An antibody Fv against U44-Liphistoxin-Lsp1a_1

The target is U44-Liphistoxin-Lsp1a_1, a small cysteine-rich protein from the spider Liphistius. The site is mostly loop, with charged and aromatic side chains on display.

Target sequence: MKTLFLFLCVLLMIRQHSGAKFCTTSKDCSSQECCVQPDRAADYRQCEELGKPGDYCVLNNTPNKDGVYSGTCPCEQATICRHPCKYCFLPNCEVKENV

Starting Fv: VH: DVQLVESGGGLVQPGGSRKLSCAASGFSVYSYPMHWVRQAPEMGLEWVAYIGAFTDEIYYGDTVKGRFTISRDNPKNTLFLQMTSLRSEDTAMYYCARSWRYGRSRPPPIEYWGQGTSVTVSS VL: NIMLTQSPSSLAVSAGERVTMSCKSTQSVVNKYNKKNYLAWYQQKPGQSPKLLIYWGSTRDSGVPDRFTGSGSGTDFTLTINSVQPEDLAVYYCHQFYMLPTFGGGTKLEIK

The predicted pose of the binder on its target:
Amino acid sequence: MKTLFLFLCVLLMIRQHSGAKFCTTSKDCSSQECCVQPDRAADYRQCEELGKPGDYCVLNNTPNKDGVYSGTCPCEQATICRHPCKYCFLPNCEVKENV
Amino acid sequence: DVQLVESGGGLVQPGGSRKLSCAASGFSVYSYPMHWVRQAPEMGLEWVAYIGAFTDEIYYGDTVKGRFTISRDNPKNTLFLQMTSLRSEDTAMYYCARSWRYGRSRPPPIEYWGQGTSVTVSS
Amino acid sequence: NIMLTQSPSSLAVSAGERVTMSCKSTQSVVNKYNKKNYLAWYQQKPGQSPKLLIYWGSTRDSGVPDRFTGSGSGTDFTLTINSVQPEDLAVYYCHQFYMLPTFGGGTKLEIK
């Protein structure tokens, strides 16, 4: 029981570590990523993909002085973060009509 | 371990006020979307309020808008629900709940629930 | 607001039987960009808090047995339990999070 639980936890940690590049600033990430601190309590920062069409986003999401975003990356360049409708629940990345 | 522990329930008279607390551990309440959901004794689940991750974006259910206020104290890692002008139909078990961290699951569904705190509005 | 109507309101089956239950929404819960259904299913066992089973209409949450299957799209959704176990005694709720969150009225499952 404990051994299986520990093994599962290690696999989850390995997967997250393998799937994410640690960063100091967004310059450490690819052009389709940004450097994010995923939790205020986390002591690490990692590269994550920019928001794609339909992804939840934070309105007015700006990085800190080191180019690091809190919680989530901004939307990718072809999109903009806005509410999809007047009564829709949360904002998402929407395709711009004119770039 | 993610834990959510609600407190502050009890008996209150109609028209009264009550502030519920939800102590969180294993994560920062500022870093995840947080909800209050209630369940009256004979009824199903009813969503009450939402506060967004890394923002003060707040939404309320129509039945509580103007009477309830969701808030959080980030240093104490605690979510609150301030209830005023309580009515008998507000009698319910109140759950504190957390959605997933923002990521590729968008928007994230509610995943973690506390055990609830009971509020009874009765003369 | 989007209303969710669940049916049946309750049912009783023997262990090992296949069960289906329905959730219908008054409006589509599909995001036009990512094509995902913003619908989830929750299980609430007696005396317990709700537990997430299915999200995006058909994706099982981690640790949920594969006997639970979510299907459907747009406005019509189904939860299926292929071989009901005694521990599946619960009320099952559908939930949409496309607009202001709402829950269905629930389907109570009893095991004979």

Binder residues are marked heavy or light and numbered sequentially along each chain; unmarked residues are the target's. Initially, heavy CDR1 meets Asp39 and Arg40, heavy CDR3 lies across Asp55 and Tyr56, and heavy CDR2 and light CDR3 flank Phe89. Every structure and outcome here is a computed prediction, not a laboratory measurement. Each trial modifies the template, the best design so far, and its swaps are carried forward only if they improve on it.

Trial 1 is heavy p.Phe27Glu/heavy p.Tyr102Val/light p.Pro101Tyr, which in silico should lower affinity. Heavy Glu27 puts a carboxylate beside Asp39, a plausible repulsion, and heavy Ser31 loses its hydrogen bond to the Arg40 backbone. Heavy Val102 still rests on Tyr56 and Thr72, while light Tyr101 extends the Phe89 contact to Leu90.

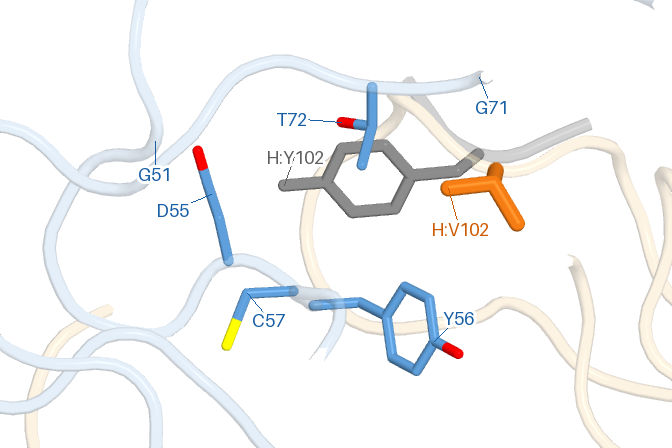
Heavy p.Tyr102Val near Tyr56 and Thr72, with the old side chain gray, the new one orange and target residues blue. Dashes in these pictures mark polar contacts in a single prediction; the discussion ignores those that don't recur across predictions.

Once heavy p.Glu57Gln/p.Tyr102Asn/p.Arg106Lys is in place for trial 2, the Fv is predicted to bind about as before. Heavy Gln57 drops the hydrogen bond to His83, and heavy Lys106 the salt bridge to Asp55. Heavy Asn102 hydrogen-bonds to Tyr56, which may compensate.

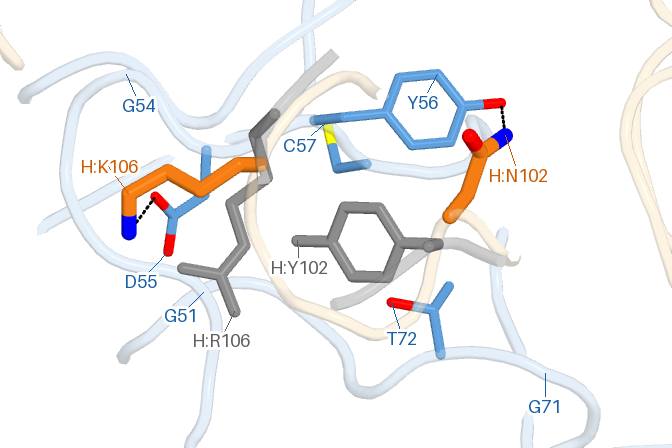
Heavy p.Tyr102Asn/p.Arg106Lys near Asp55, Tyr56 and Thr72.

Trial 3 evaluates heavy p.Arg104Asn/p.Pro107Arg, and the result is modelled as about as tight a binder as the template. Neither original residue has a steady contact to lose. Heavy Asn104 grazes Asp55 and heavy Arg107 leans on Leu90, but light Tyr98 loses its backbone bond with Phe89.

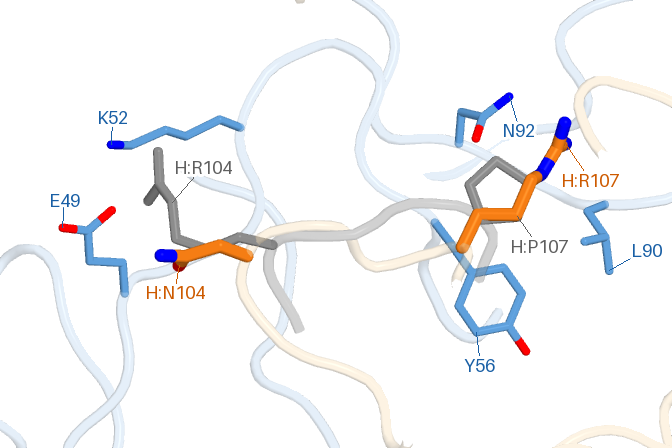
Heavy p.Arg104Asn/p.Pro107Arg near Tyr56, Leu90 and Asn92.

In silico, trial 4's heavy p.Phe54Asn/heavy p.Tyr59Phe/light p.Phe97Arg should leave affinity about unchanged. Heavy Asn54 keeps Ser70 but releases Gly71, and light Arg97 stays peripheral. Without the hydroxyl, heavy Phe59 cannot bond to His83 or the Phe89 backbone, yet it still packs against Phe89, suggesting the ring matters more.

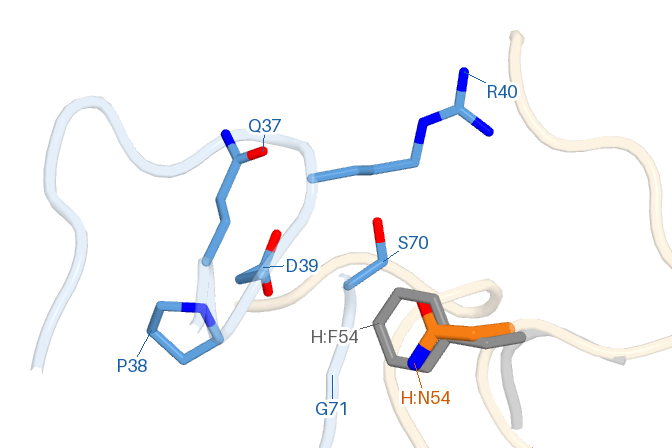
Heavy p.Phe54Asn near Ser70 and Gly71.

With heavy p.Phe54Met/heavy p.Arg101His/light p.Phe97Tyr installed in trial 5, the Fv is expected to bind more loosely. Heavy Arg101 had packed on Pro38, paired with Glu48 and bonded to the Gly71 backbone; the shorter histidine holds nothing steadily. Heavy Met54 keeps Gly71 but not Ser70, and light Tyr97 merely brushes Phe89.

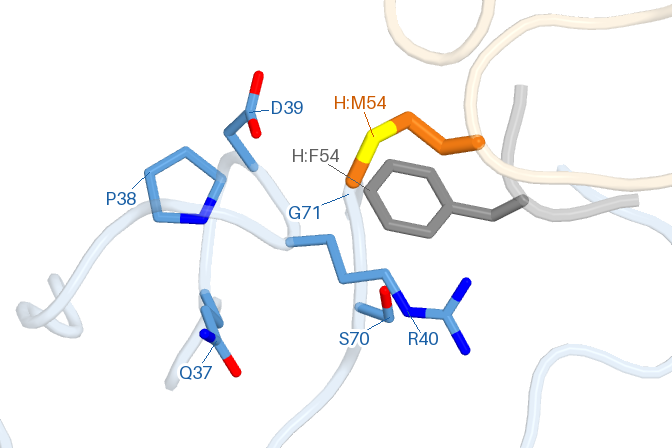
Heavy p.Phe54Met near Ser70 and Gly71.

Trial 6 examines heavy p.Phe54Leu/p.Arg101Leu, giving a predicted binder about as tight as the template. Heavy Leu54 sits on Gly71, heavy Leu101 only grazes Pro38, and heavy Arg106 lets go of Asp55. Losing the arginine's contacts therefore cannot by itself explain trial 5, and the contacts leave the difference unresolved.

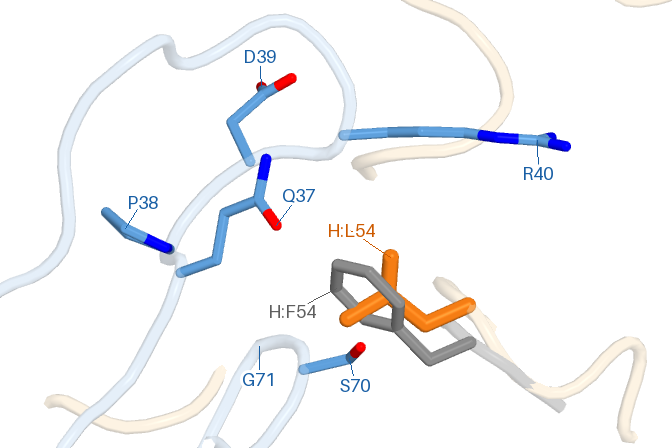
Heavy p.Phe54Leu near Ser70 and Gly71.

In silico, heavy p.Ser28Leu/heavy p.Ile110Lys/light p.Met99Lys, trial 7, should raise affinity. Heavy Leu28 packs against Arg40 and Ala41, which serine scarcely reached. Light Lys99 spreads from Tyr87 onto Cys85 and Cys88, while heavy Lys110 remains out of contact. Broader packing may outweigh the loss of heavy Arg101's salt bridge to Glu48, though no swap is isolated. This becomes the template.

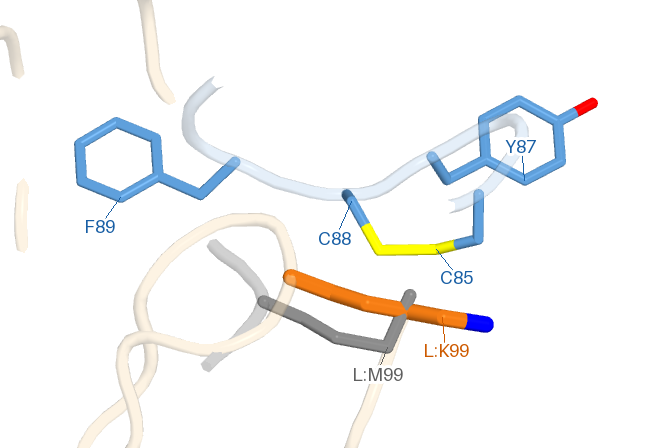
Light p.Met99Lys near Cys85, Tyr87 and Cys88.

Once heavy p.Tyr50Phe/p.Arg104Leu is introduced in trial 8, the Fv is predicted to bind far more loosely. In the new template, heavy Arg104 pairs with Asp55 and bonds to the Tyr56 and Cys73 backbones. Leucine offers just a backbone bond to Asp55, and the pose shifts. Heavy Phe50 keeps its packing on Phe89 and Leu90, so the missing guanidinium is the likelier cause.

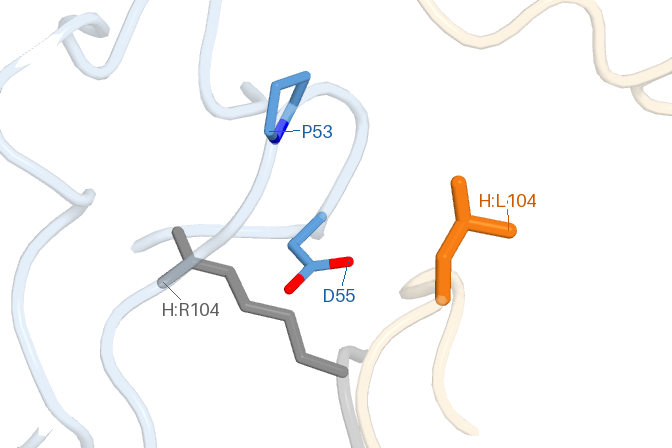
Heavy p.Arg104Leu near Pro53 and Asp55, with the old binder superposed on the new pose.

Trial 9 evaluates heavy p.Ser31Asp/p.Ser105Pro, and the result is modelled as a tighter binder than the template. Heavy Asp31 trades serine's hydrogen bond to Asp39 for a salt bridge to Arg40 and a bond to Ser70, apparently offsetting the like charge of Asp39. Heavy Pro105 packs on Glu48, where serine had no steady contact, and may stiffen the loop. Both swaps enter the template.

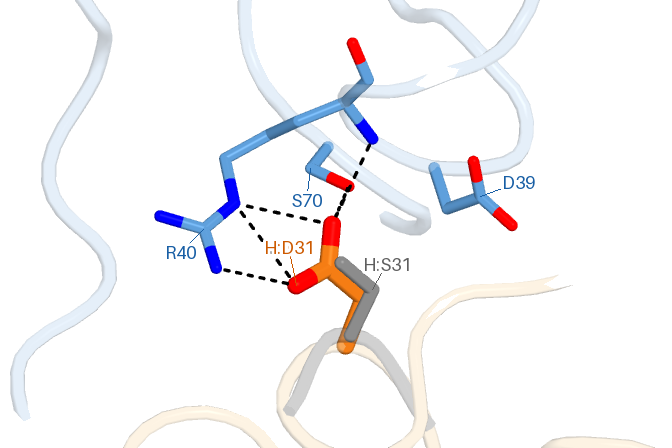
Heavy p.Ser31Asp near Asp39, Arg40 and Ser70, with the old binder superposed on the new pose.

In silico, trial 10's heavy p.Tyr30Asp/heavy p.Pro107Arg/light p.Lys35Gly should lower affinity. Heavy Asp30 adds a salt bridge to Arg40, and heavy Arg107, replacing a proline without steady contacts, reaches Pro38, Glu48 and Gly71. Light position 35 stays off the target. Heavy Leu28 loses Asp39 and Ala41, but the contacts do not clearly explain the decline.

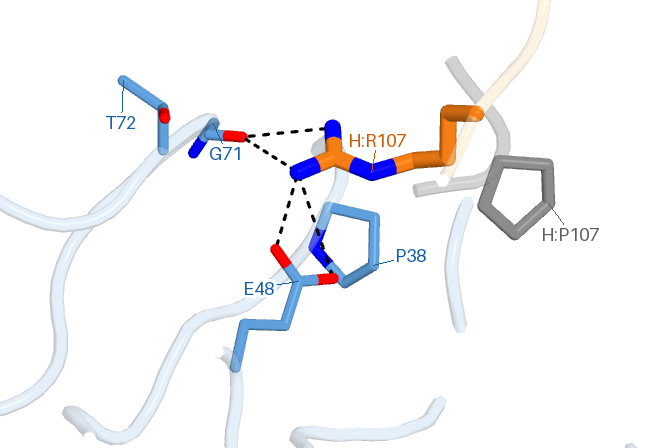
Heavy p.Pro107Arg near Pro38, Glu48 and Gly71.

With heavy p.Leu28Ser/p.Tyr30Asp/p.Arg101Leu in place for trial 11, the Fv is expected to bind more loosely. Heavy Asp30 again pairs with Arg40, but heavy Ser28 surrenders the packing along Asp39, Arg40 and Ala41. Heavy Leu101 abandons Pro38, Gly71 and Thr72 and just grazes Phe89 and Leu90. Either loss could be responsible.

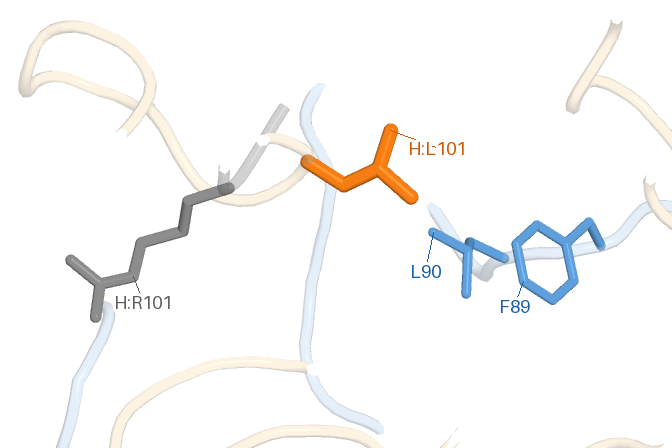
Heavy p.Arg101Leu near Phe89 and Leu90, with the old binder superposed on the new pose.

Trial 12 examines heavy p.Pro33Leu/heavy p.Pro105Phe/light p.Leu100Ile, giving a predicted binder far looser than the template. Heavy Phe105 covers Glu49 as well as Glu48, light Ile100 gains a backbone bond with Tyr87, and heavy Leu33 remains marginal. Heavy Asp31 loses Ser70. These modest changes hardly explain so large a drop; replacing the prolines may unsettle the loops.

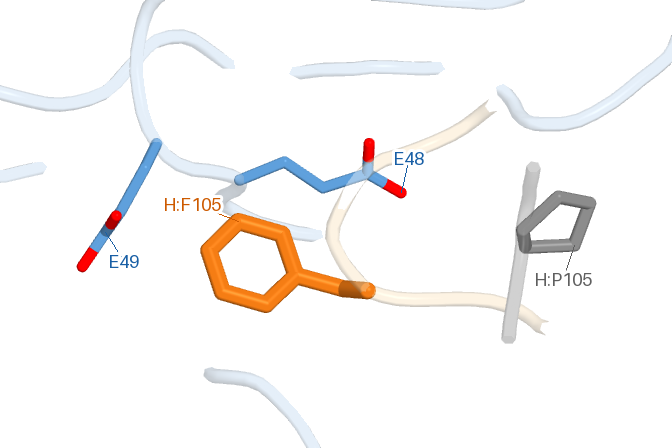
Heavy p.Pro105Phe near Glu48 and Glu49, with the old binder superposed on the new pose.

In silico, heavy p.Tyr30Asp/p.Phe54Leu, trial 13, should leave affinity about unchanged. Heavy Asp30 exchanges packing on Arg40 for a salt bridge, and heavy Leu54 covers Val58 and Ser70 as phenylalanine did. Heavy Leu28 loses Asp39 at no evident cost. The declines in trials 10 and 11 thus probably involve swaps other than heavy Asp30.

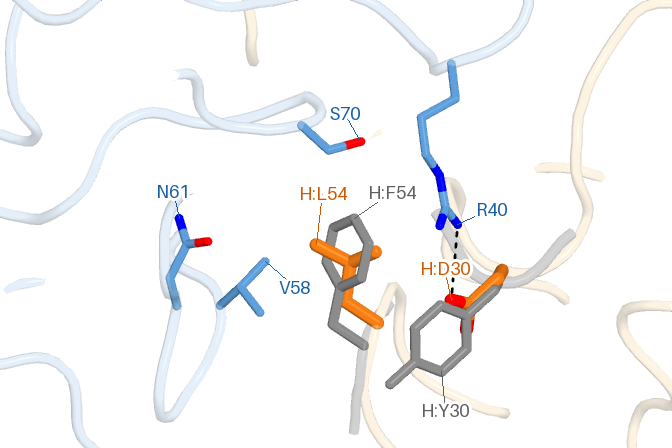
Heavy p.Tyr30Asp/p.Phe54Leu near Arg40, Val58 and Ser70.

Once heavy p.Phe54Gly/p.Arg101Ile is introduced in trial 14, the Fv is predicted to bind more loosely. Heavy Gly54 has no side chain to lay on Val58 and Ser70. Heavy Ile101 gives up Pro38, Gly71 and Thr72 for a glancing touch on Leu90. Both swaps remove contacts, so their shares cannot be separated.

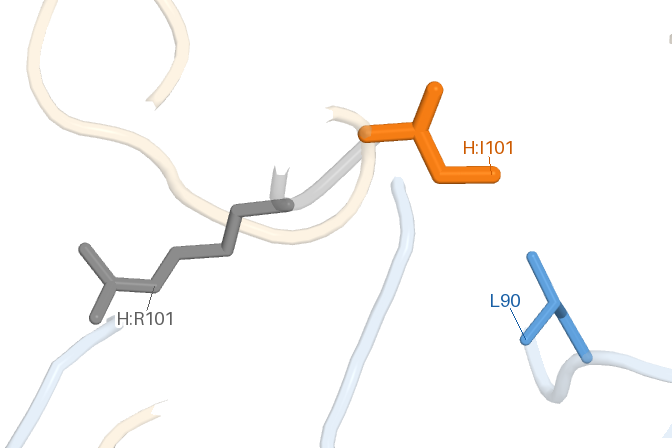
Heavy p.Arg101Ile near Leu90, with the old binder superposed on the new pose.

Trial 15 evaluates heavy p.Leu28Arg/heavy p.Tyr59Leu/light p.Pro101Met, and the result is modelled as a far looser binder than the template. Heavy Arg28 releases Asp39 and Ala41 and lies against Arg40, perhaps an unfavorable meeting of positive charges. Heavy Leu59 loses the His83 bond and, unlike phenylalanine earlier, the ring. It still touches Phe89, as does light Met101.

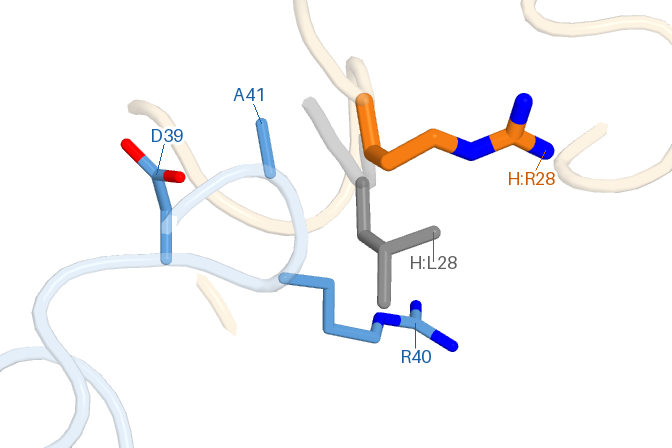
Heavy p.Leu28Arg near Asp39, Arg40 and Ala41.

In silico, trial 16's heavy p.Tyr32Asp/p.Arg104Lys should lower affinity. Heavy Asp32 loses the tyrosine's packing on Asp39. Heavy Lys104 pairs with Asp55 and touches Tyr56, but lacks arginine's bonds to the Tyr56 and Cys73 backbones. Positive charge alone may not replace the guanidinium's spread of hydrogen-bond donors.

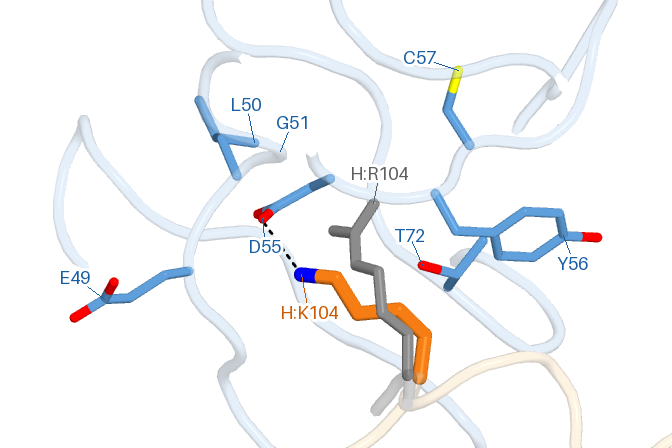
Heavy p.Arg104Lys near Asp55, Tyr56 and Thr72.

With heavy p.Leu28Met/p.Tyr32Met/p.Arg104Ile installed in trial 17, the Fv is expected to bind more loosely. Heavy Met28 only skims Arg40, heavy Met32 leaves Asp39, and heavy Asp31 loses its salt bridge. Heavy Ile104 touches Tyr56 but has no side-chain donor for the target backbone. Both loops probably share the cost.

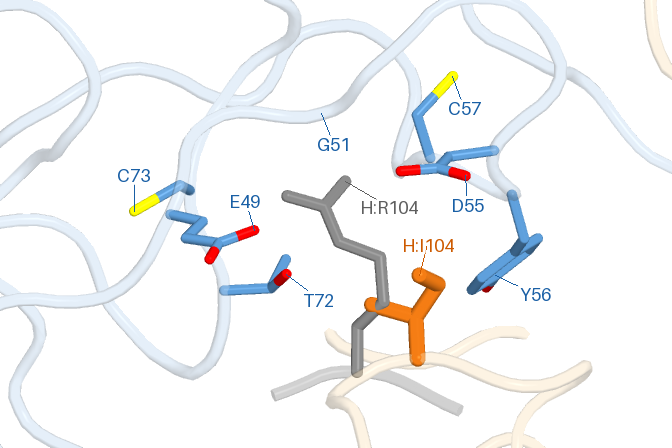
Heavy p.Arg104Ile near Tyr56, Thr72 and Cys73.

Trial 18 examines heavy p.Asp31Asn/p.Pro105Tyr, giving a predicted binder looser than the template. Neutral heavy Asn31 hydrogen-bonds to Asp39 but forfeits the Arg40 salt bridge and the Ser70 bond. Heavy Tyr105 leaves Glu48 and brushes Gly71. This supports the pair from trial 9 without telling us which member matters more.

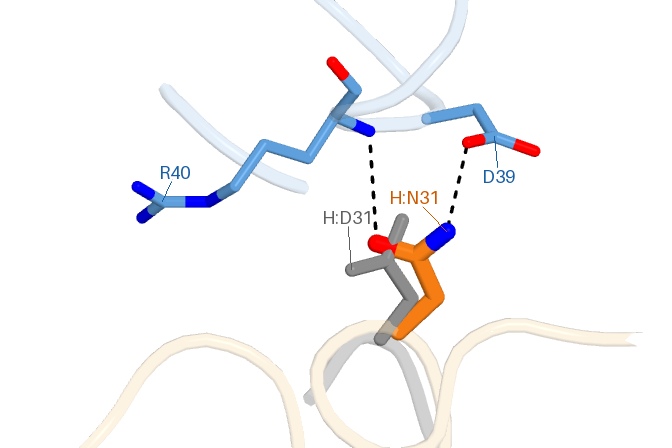
Heavy p.Asp31Asn near Asp39 and Arg40, with the old binder superposed on the new pose.

The best design overall comes from trial 9 and carries heavy p.Ser28Leu/p.Ser31Asp/p.Ser105Pro/p.Ile110Lys with light p.Met99Lys. It is predicted to bind far more tightly than the starting Fv, with a confidently modelled interface.

Final Fv: VH: DVQLVESGGGLVQPGGSRKLSCAASGFLVYDYPMHWVRQAPEMGLEWVAYIGAFTDEIYYGDTVKGRFTISRDNPKNTLFLQMTSLRSEDTAMYYCARSWRYGRPRPPPKEYWGQGTSVTVSS VL: NIMLTQSPSSLAVSAGERVTMSCKSTQSVVNKYNKKNYLAWYQQKPGQSPKLLIYWGSTRDSGVPDRFTGSGSGTDFTLTINSVQPEDLAVYYCHQFYKLPTFGGGTKLEIK

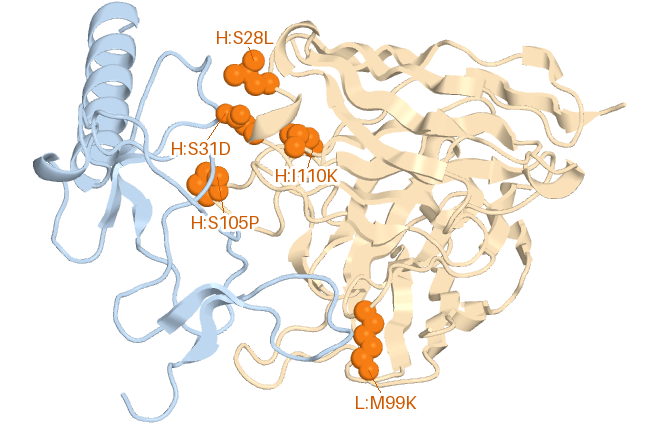
The final complex, with the target pale blue, the binder pale orange and side chains that differ from the start as orange spheres.

What this target wants must be inferred from combined swaps. Along Asp39 to Ala41, the predictions favor leucine at heavy 28, aspartate at heavy 31 to meet Arg40, and tyrosine at heavy 32. In heavy CDR3 they favor arginine at 104 for the Tyr56 and Cys73 backbones, proline at 105 against Glu48 and, in the final pose, arginine at 101 beside Pro38, Gly71 and Thr72. Around Phe89, the favored design keeps aromatic rings at heavy 50, heavy 59 and light 97, with proline at light 101 and lysine at light 99 against Tyr87. Heavy 30 tolerates aspartate, and heavy 54 accepts leucine.

The predictions disfavor designs with an acid at heavy 27 beside Asp39, arginine at heavy 28 beside Arg40, glycine at heavy 54, larger residues replacing the prolines at heavy 33 and 105, or substitutes for heavy Arg104 once it engages the target. Extra salt bridges alone do not bring higher predicted affinity.